# A nanobody against an ATP synthase delta/epsilon domain

Target sequence: MAFGKKKAAVAPKEEAKPQKKEELKDEKGKPLMHVKVYAPFKNYFDEPAYSISAENHTGPFDILPRHHNFMTLMSACEMKIVAPTGDKTIRITRAVMHVKADQVVVFLDV

Starting nanobody sequence: QVQLQESGGGLVQAGGSLRLSCAASGSSISDGLVGWYRQAPGKQREFVAISYEDFSLPAGSVKGRFTISRDNAKNTVYLQMNSLEPEDTAVYYCNVRLNGDEYWGQGTQVTVSA

Modelled complex:
């Protein structure tokens, strides 16, 4: 009677698994979005945030997590970012905001 | 490092059309903020159109007349200019912001005669 005990691992088929983005949340489960604010050669902000308030040609607006895809030219305003690390105000003369999949990118000085 | 070269400028009569091209080399610009700016003599440089991802935003003064586009396979940005007016006369510059850096072309002259 022969007894062999060896498990052979079979390599799985090569295929990248689909990835679903996890919803960004703070320690209490409050939703967050990731915000980046760039100027040429300077990064003003690169952190999670609860909200952004700004202005465009239609007036004041707010962006919250789970916002649909959106891009706008921002007017002169004080952009306010509410974040777990504290609130930040950035003075805007002209900027572009792009919102997609809980990522907000702001390009200053356009 | 990205290098940008504009082409397609020239002299055109009012009401005419031109297509500007901006060929990029060095790196792919597909993830970049791309744009066209212009500067007329004695005036400050002004934004004409910008594009990021699937969005495009023309300046109000050219809305409905100018269209920015890109061909990522050719690493090239375009500006289609229709219904040209003498006030569109300027040097047109291509701009790319990519990975925290900003790149400009040398510019191409567009002149619209009455």
């Amino acid at each position: 009677m022969a007894f062999g005990k060896k498990k052979a691992a079979v390599a799985p088929k090569e295929e990248a698994k689909p990835q679903k983005k996890e919803e960004l949340k703070d320690e209490k489960g409050k939703p967050l979005m990731h915000v980046k604010v760039y100027a040429p050669f300077k990064n003003y902000f690169d952190e999670p945030a609860y909200s952004i308030s700004a202005e465009n040609h239609t007036g004041p607006f707010d962006i919250l997590p789970r916002h649909h895809n959106f891009m706008t030219l921002m007017s002169a305003c004080e952009m306010k970012i509410v974040a777990p690390t504290g609130d930040k105000t950035i003075r805007i003369t002209r900027a572009v905001m792009h919102v997609k999949a809980d990522q907000v990118v702001v390009f200053l000085d356009v | 490092q990205v290098q940008l070269q504009e082409s397609g400028g020239g002299l055109v009569q009012a009401g005419g059309s031109l297509r500007l091209s901006c060929a990029a080399s060095g790196s792919s610009i597909s993830d970049g903020l791309v744009g066209w700016y212009r500067q007329a003599p004695g005036k400050q440089r002004e934004f004409v159109a910008i594009s990021y991802e699937d969005f495009s935003l023309p300046a109000g003064s050219v809305k409905g007349r100018f269209t920015i586009s890109r061909d990522n396979a050719k690493n090239t940005v375009y500006l289609q200019m229709n219904s040209l007016e003498p006030e569109d006369t300027a040097v047109y510059y291509c701009n790319v912001r990519l990975n925290g850096d900003e790149y400009w072309g040398q510019g191409t002259q567009v002149t619209v005669s009455a």

The target is an ATP synthase F1 complex delta/epsilon subunit N-terminal domain-containing protein from a Candidatus Saccharibacteria bacterium. The site includes a strand surface formed by target M71, L73, V96, H98 and F107, with loop residues P40, F41 and V110 alongside. The nanobody meets it with all three CDRs and framework residues Y37 and F47. Numbering is sequential along each chain, not by an antibody scheme.

All structures and outcomes here are computed, and none rests on a measured affinity. Each step is compared with the reference, the best design so far, which begins as the starting nanobody.

## CDR1 and CDR2 on the strand surface

Binder L33 rests on target F107, and L57 on target M71, T72, L73 and V96. Should L33F with L57V be a priority to make?

No, predicted binding falls sharply. No reliable pose emerges, so new contacts cannot be read. Phenylalanine may crowd its site or valine may fall short of the strands, but the effects cannot be separated.

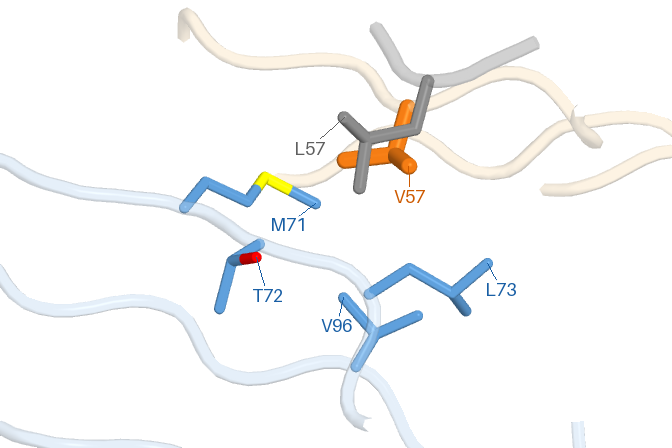
L57V near target M71, T72, L73 and V96, with the old side chain gray, the new one orange and target residues blue. Only one of the repeated predictions is pictured each time, with dashes for its possible hydrogen bonds; the description keeps to bonds found in a majority of the models.

Binder Y52 lies against target M71, H98 and F107, while D101 grazes target F41. What is expected of Y52T with D101T?

Binding is predicted to be much impaired, and the model cannot place the nanobody with confidence. Threonine may be too short to cover the surface under Y52, though the lost charge at 101 could also matter.

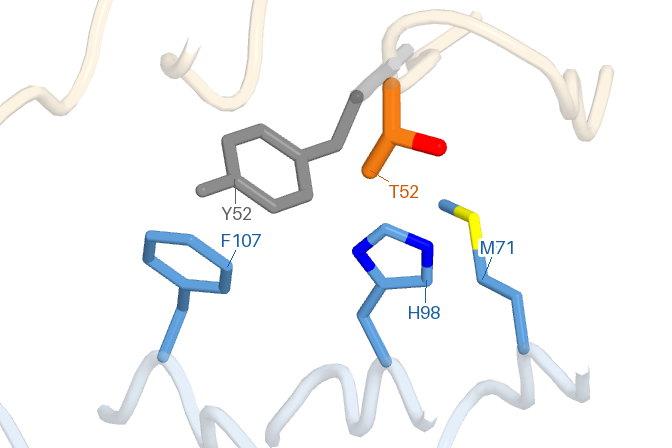
Y52T near target M71, H98 and F107.

## CDR3 and the target loops

Binder R97 packs against target P40 and hydrogen-bonds to the backbone of L108 and D109, while G100 only brushes target F41. How does R97F with G100A stack up against the reference?

It falls behind in predicted binding. The pose shifts, with F97 on target Y38, A39 and F107, and A100 just reaching target Y38 and D46. A phenyl ring cannot replace arginine's hydrogen bonds, a plausible cause, although the alanine may contribute.

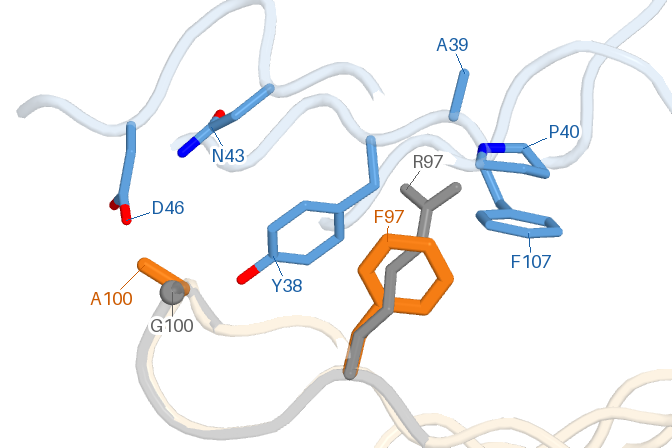
R97F and G100A near target Y38, P40, D46 and F107, with the old binder laid onto the new pose.

Binder G100 has no side chain and scarcely meets target F41. Is G100M alone predicted to bind less well than the reference?

No, better binding is predicted, and G100M joins the reference. Methionine packs against target Y38, F41, K42 and N43, and its backbone hydrogen-bonds to that of F41. In the shifted pose, binder R97 trades its bond to target D109 for one to Y38 and gains F107. A long, flexible side chain probably helps by covering surface that glycine leaves bare.

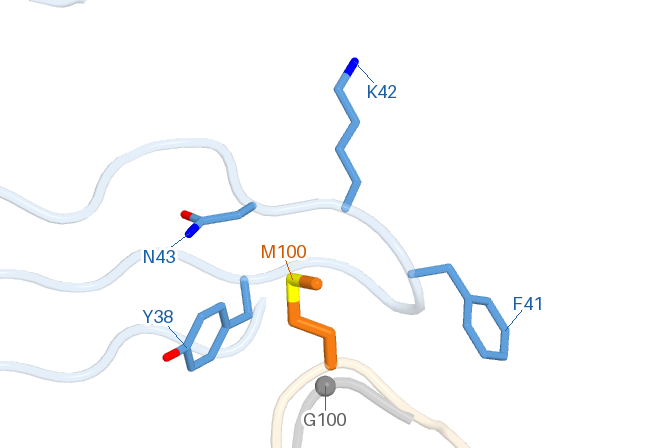
G100M near target Y38, F41, K42 and N43.

Binder R97 now bonds to the backbone of target Y38 and L108 and lies against P40 and F107. Is R97K worth prioritizing?

No, modelled binding drops. Lysine keeps target F107, reaches V110 and bonds to the D109 backbone, but gives up Y38, L108 and P40. Since the charge is unchanged, arginine's broad, flat guanidinium group, able to donate hydrogen bonds in several directions, seems to be what matters.

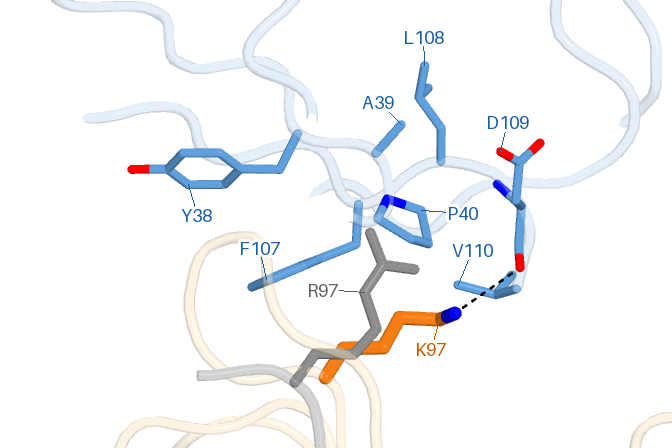
R97K near target Y38, P40, F107, L108, D109 and V110.

Binder D101 skims target F41, and E102 packs against target P40 and F41. What outcome is expected for D101Q with E102Y?

Binding is expected to be far poorer than the reference's. The pose shifts, Q101 has no lasting contact, and Y102 keeps only target P40. Binder R97 switches its bond from target Y38 to D109. Removing both acidic side chains may alter how CDR3 sits.

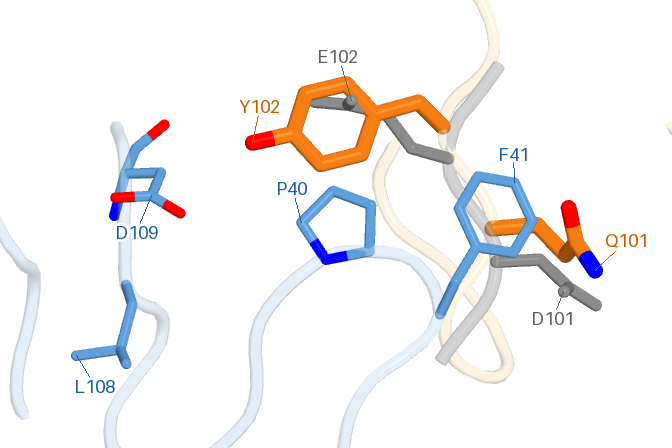
D101Q and E102Y near target P40, F41, L108 and D109.

Binder F55 covers target F70, M71 and H98, while E102 sits on target P40 and F41. How does F55M with E102Y compare?

It is roughly level in predicted binding, so the reference stays. M55 keeps target F70 and M71, Y102 keeps P40 and F41, and binder R97 loses its bond to target Y38. Both substitutions appear tolerable, unless they offset each other, which casts suspicion on D101Q in the previous step.

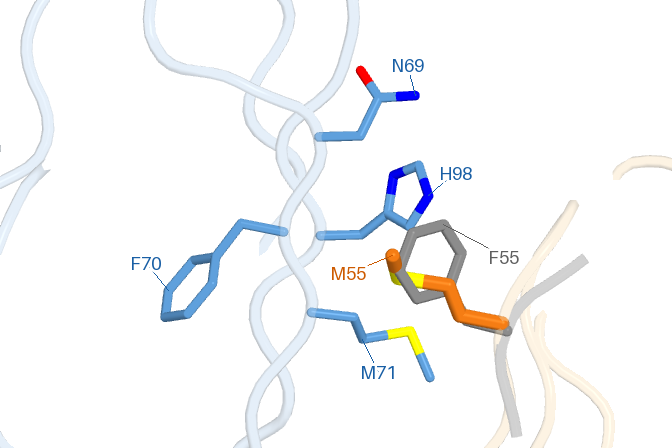
F55M near target N69, F70, M71 and H98.

Binder D101 sits at the edge of target F41, and E102 on target P40 and F41. Would D101V with E102Y be expected to bind less well than the reference?

Yes, predicted binding is much weaker. V101 makes no steady contact, and Y102 touches target P40 and bonds to the L108 backbone. Binder R97 leaves target Y38, P40 and F107 for D109 and V110. D101's faint contact cannot explain this, so the aspartate may instead support the loop's shape.

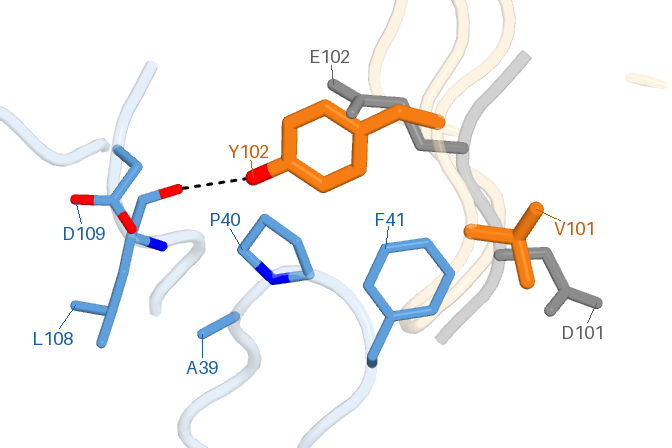
D101V and E102Y near target P40, F41, L108 and D109.

## Across the strand surface and loops

Binder F55 rests on target F70, M71 and H98, and D101 hardly touches target F41. Does F55L with D101Q deserve priority?

No, computed binding declines. In a shifted pose, L55 retains only target M71, Q101 grazes target Y38, and binder Y37, L57 and E102 all lose contacts. Either the smaller side chain at 55 or the missing aspartate could be responsible.

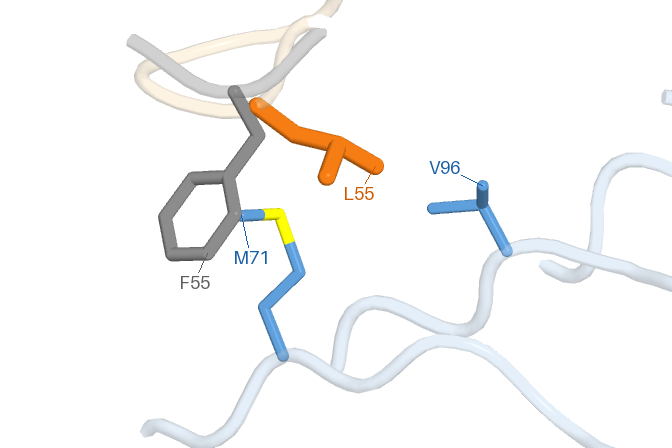
F55L near target M71 and V96, with the old binder laid onto the new pose.

Binder L33 meets target F107, and F55 meets target F70, M71 and H98. What is the outlook for L33V with F55I?

Modelled binding is severely impaired, and no dependable pose is found. Both replacements are smaller and branch close to the backbone, so they may fit the strand surface poorly despite being hydrophobic.

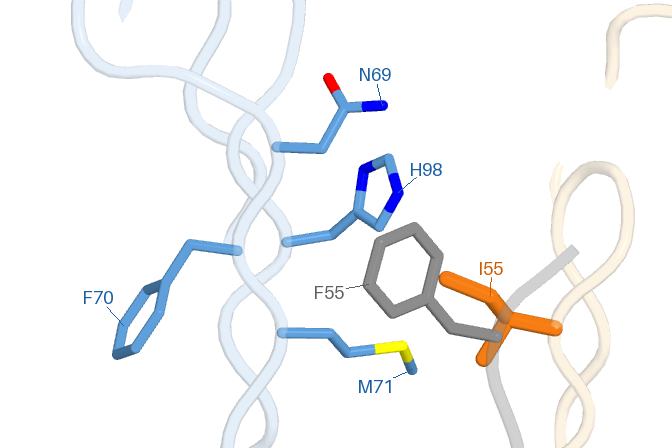
F55I near target N69, F70, M71 and H98.

Binder I50 touches target V96, and E102 touches target P40 and F41. Where does I50L with E102D stand against the reference?

It is ahead in predicted binding, and both substitutions are carried forward. L50 packs against target V110, while D102 keeps P40 and F41. Binder L57 picks up target V96, and binder F47 gains target R94. Small changes of shape may let the surfaces fit more closely, but neither substitution can be credited alone.

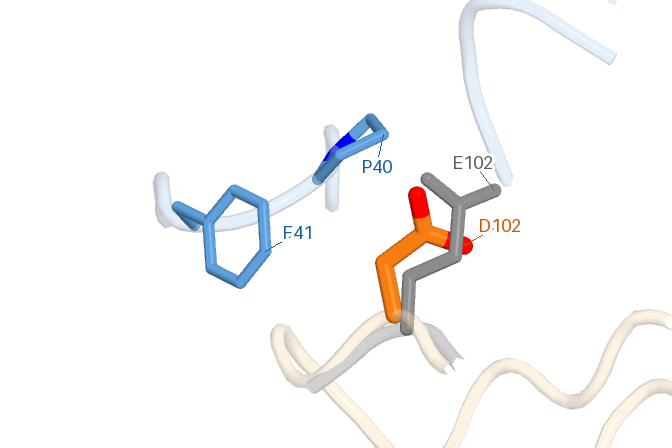
E102D near target P40 and F41.

Binder N99 lies on target Y38, while M100 spans target Y38, F41, K42 and N43 and bonds to the F41 backbone. Is N99F with M100Y predicted to bind less well than the reference?

Yes, the predicted loss is large, with no trustworthy pose. Adjacent aromatic rings may be too bulky and rigid for a spot that accommodates asparagine and methionine.

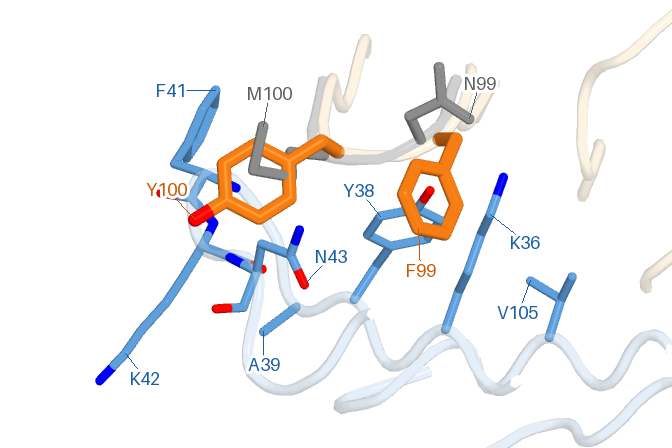
N99F and M100Y near target Y38, F41, K42 and N43, with the variant laid onto the earlier design's pose.

## CDR2 and its neighbors

Binder Y52 contacts target M71, H98 and F107, and L57 now contacts target M71 and V96. Should Y52M with L57I be prioritized?

Yes, predicted binding rises, and both enter the reference. M52 keeps target H98 and F107, while I57 lies along target M71, T72 and L73. Binder L33 gains target V96, although E53 and F55 lose target H98. The pair probably repacks the surface while keeping more reach than threonine at 52 or valine at 57 offers. Their separate shares are unknown.

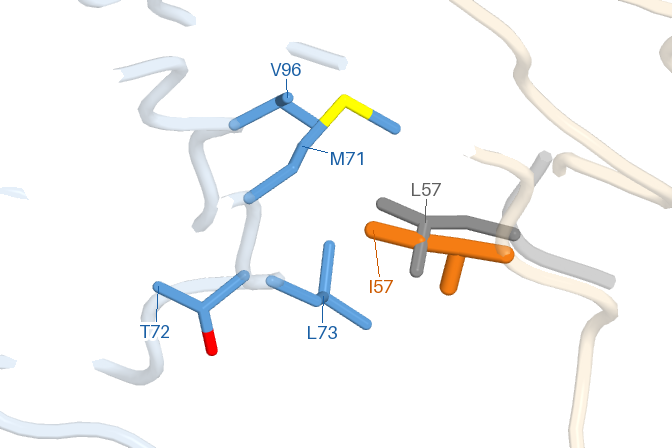
L57I near target M71, T72, L73 and V96.

Binder S56 brushes target M71, and N99 packs against target Y38. What is expected from S56G with N99Q?

Binding is expected to be much worse than the reference's. The nanobody adopts a different pose, with G56 making no stable contact and Q99 barely reaching target K100 and Q103. Glycine may loosen CDR2, or glutamine may fit poorly beside Y38.

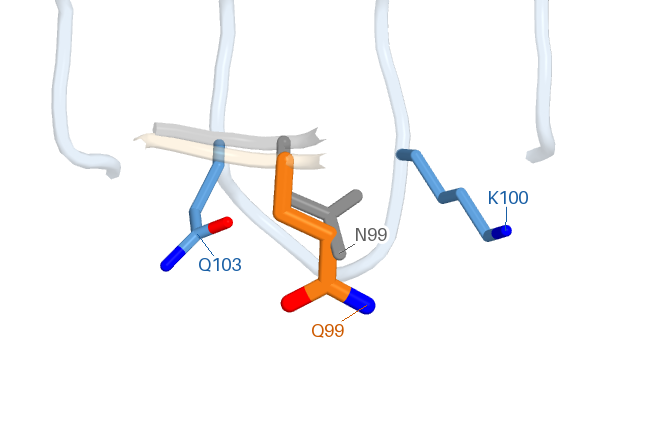
N99Q near target K100 and Q103, with the old binder laid onto the new pose.

Binder L33 sits on target V96 and F107, and F55 on target N69, F70 and M71. How does L33R with F55L measure up?

It trails far behind in the prediction, with no convincing pose. Arginine would put a charge against nonpolar side chains, and leucine may cover less surface than phenylalanine.

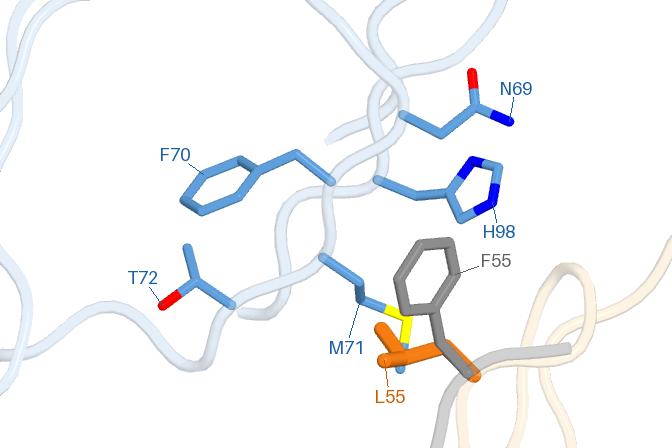
F55L near target N69, F70, M71 and H98, with the variant laid onto the earlier design's pose.

Binder L33 packs against target V96 and F107, while E53 forms a salt bridge with target K100. Would L33G with E53K be expected to bind less well than the reference?

Yes, computed binding is far weaker. Neither new residue holds a contact, and the pose shifts, moving binder Y37 and F47 onto other target residues. Glycine removes hydrophobic packing and lysine brings a like charge toward target K100, so both plausibly hurt.

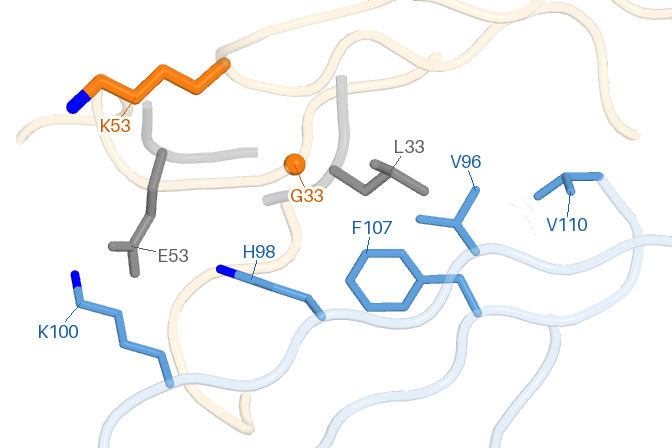
L33G and E53K near target V96, H98, K100 and F107.

## The CDR3 edge at target P40 and F41

Binder D102 lies against target P40 and F41. Is D102V one to prioritize?

No, predicted binding falls. Valine touches the same residues, but binder M100 loses its packing on target F41, L33 loses target V96, and R97 swaps its bond from target Y38 to D109. The cost seems indirect. Tyrosine appears tolerable here alongside F55M, so valine's branched shape may matter more than the lost charge.

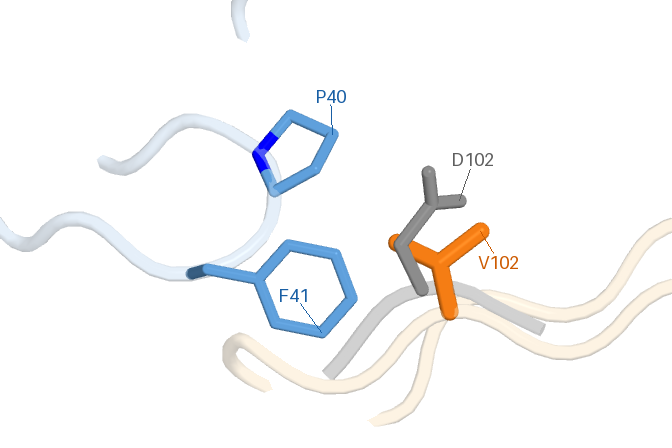
D102V near target P40 and F41.

## What the target wants

The best design carries I50L, Y52M, L57I, G100M and E102D. It has a confidently modelled interface and is predicted to bind far better than the start.

Its sequence is: QVQLQESGGGLVQAGGSLRLSCAASGSSISDGLVGWYRQAPGKQREFVALSMEDFSIPAGSVKGRFTISRDNAKNTVYLQMNSLEPEDTAVYYCNVRLNMDDYWGQGTQVTVSA

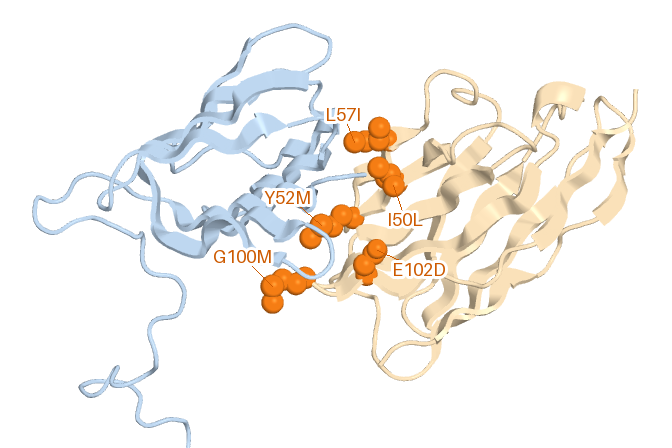
The final complex, with the target pale blue, the binder pale orange and side chains that differ from the start as orange spheres.

On the strand surface, the predictions favor medium to large hydrophobic side chains: binder L33 on target V96 and F107, M52 on H98 and F107, F55 on N69, F70 and M71, and I57 on M71, T72 and L73. Methionine may also serve at 55. Binder Y37 and L50 cover target V110, F47 covers target L73 and R94, and acidic E53 pairs with target K100.

In CDR3, they favor arginine at 97 for bonding to the target backbone, flexible methionine at 100 against target Y38, F41 and K42, and aspartate at 102 beside target P40 and F41. The evidence at 97 and 100 is the clearest, because single substitutions isolate it.

The predictions disfavor lysine at 97 and valine at 102. They also caution against replacing binder L33, N99 or D101, reversing the charge at 53, or using threonine at 52, leucine or isoleucine at 55, or valine at 57, though all of these are tested only in pairs.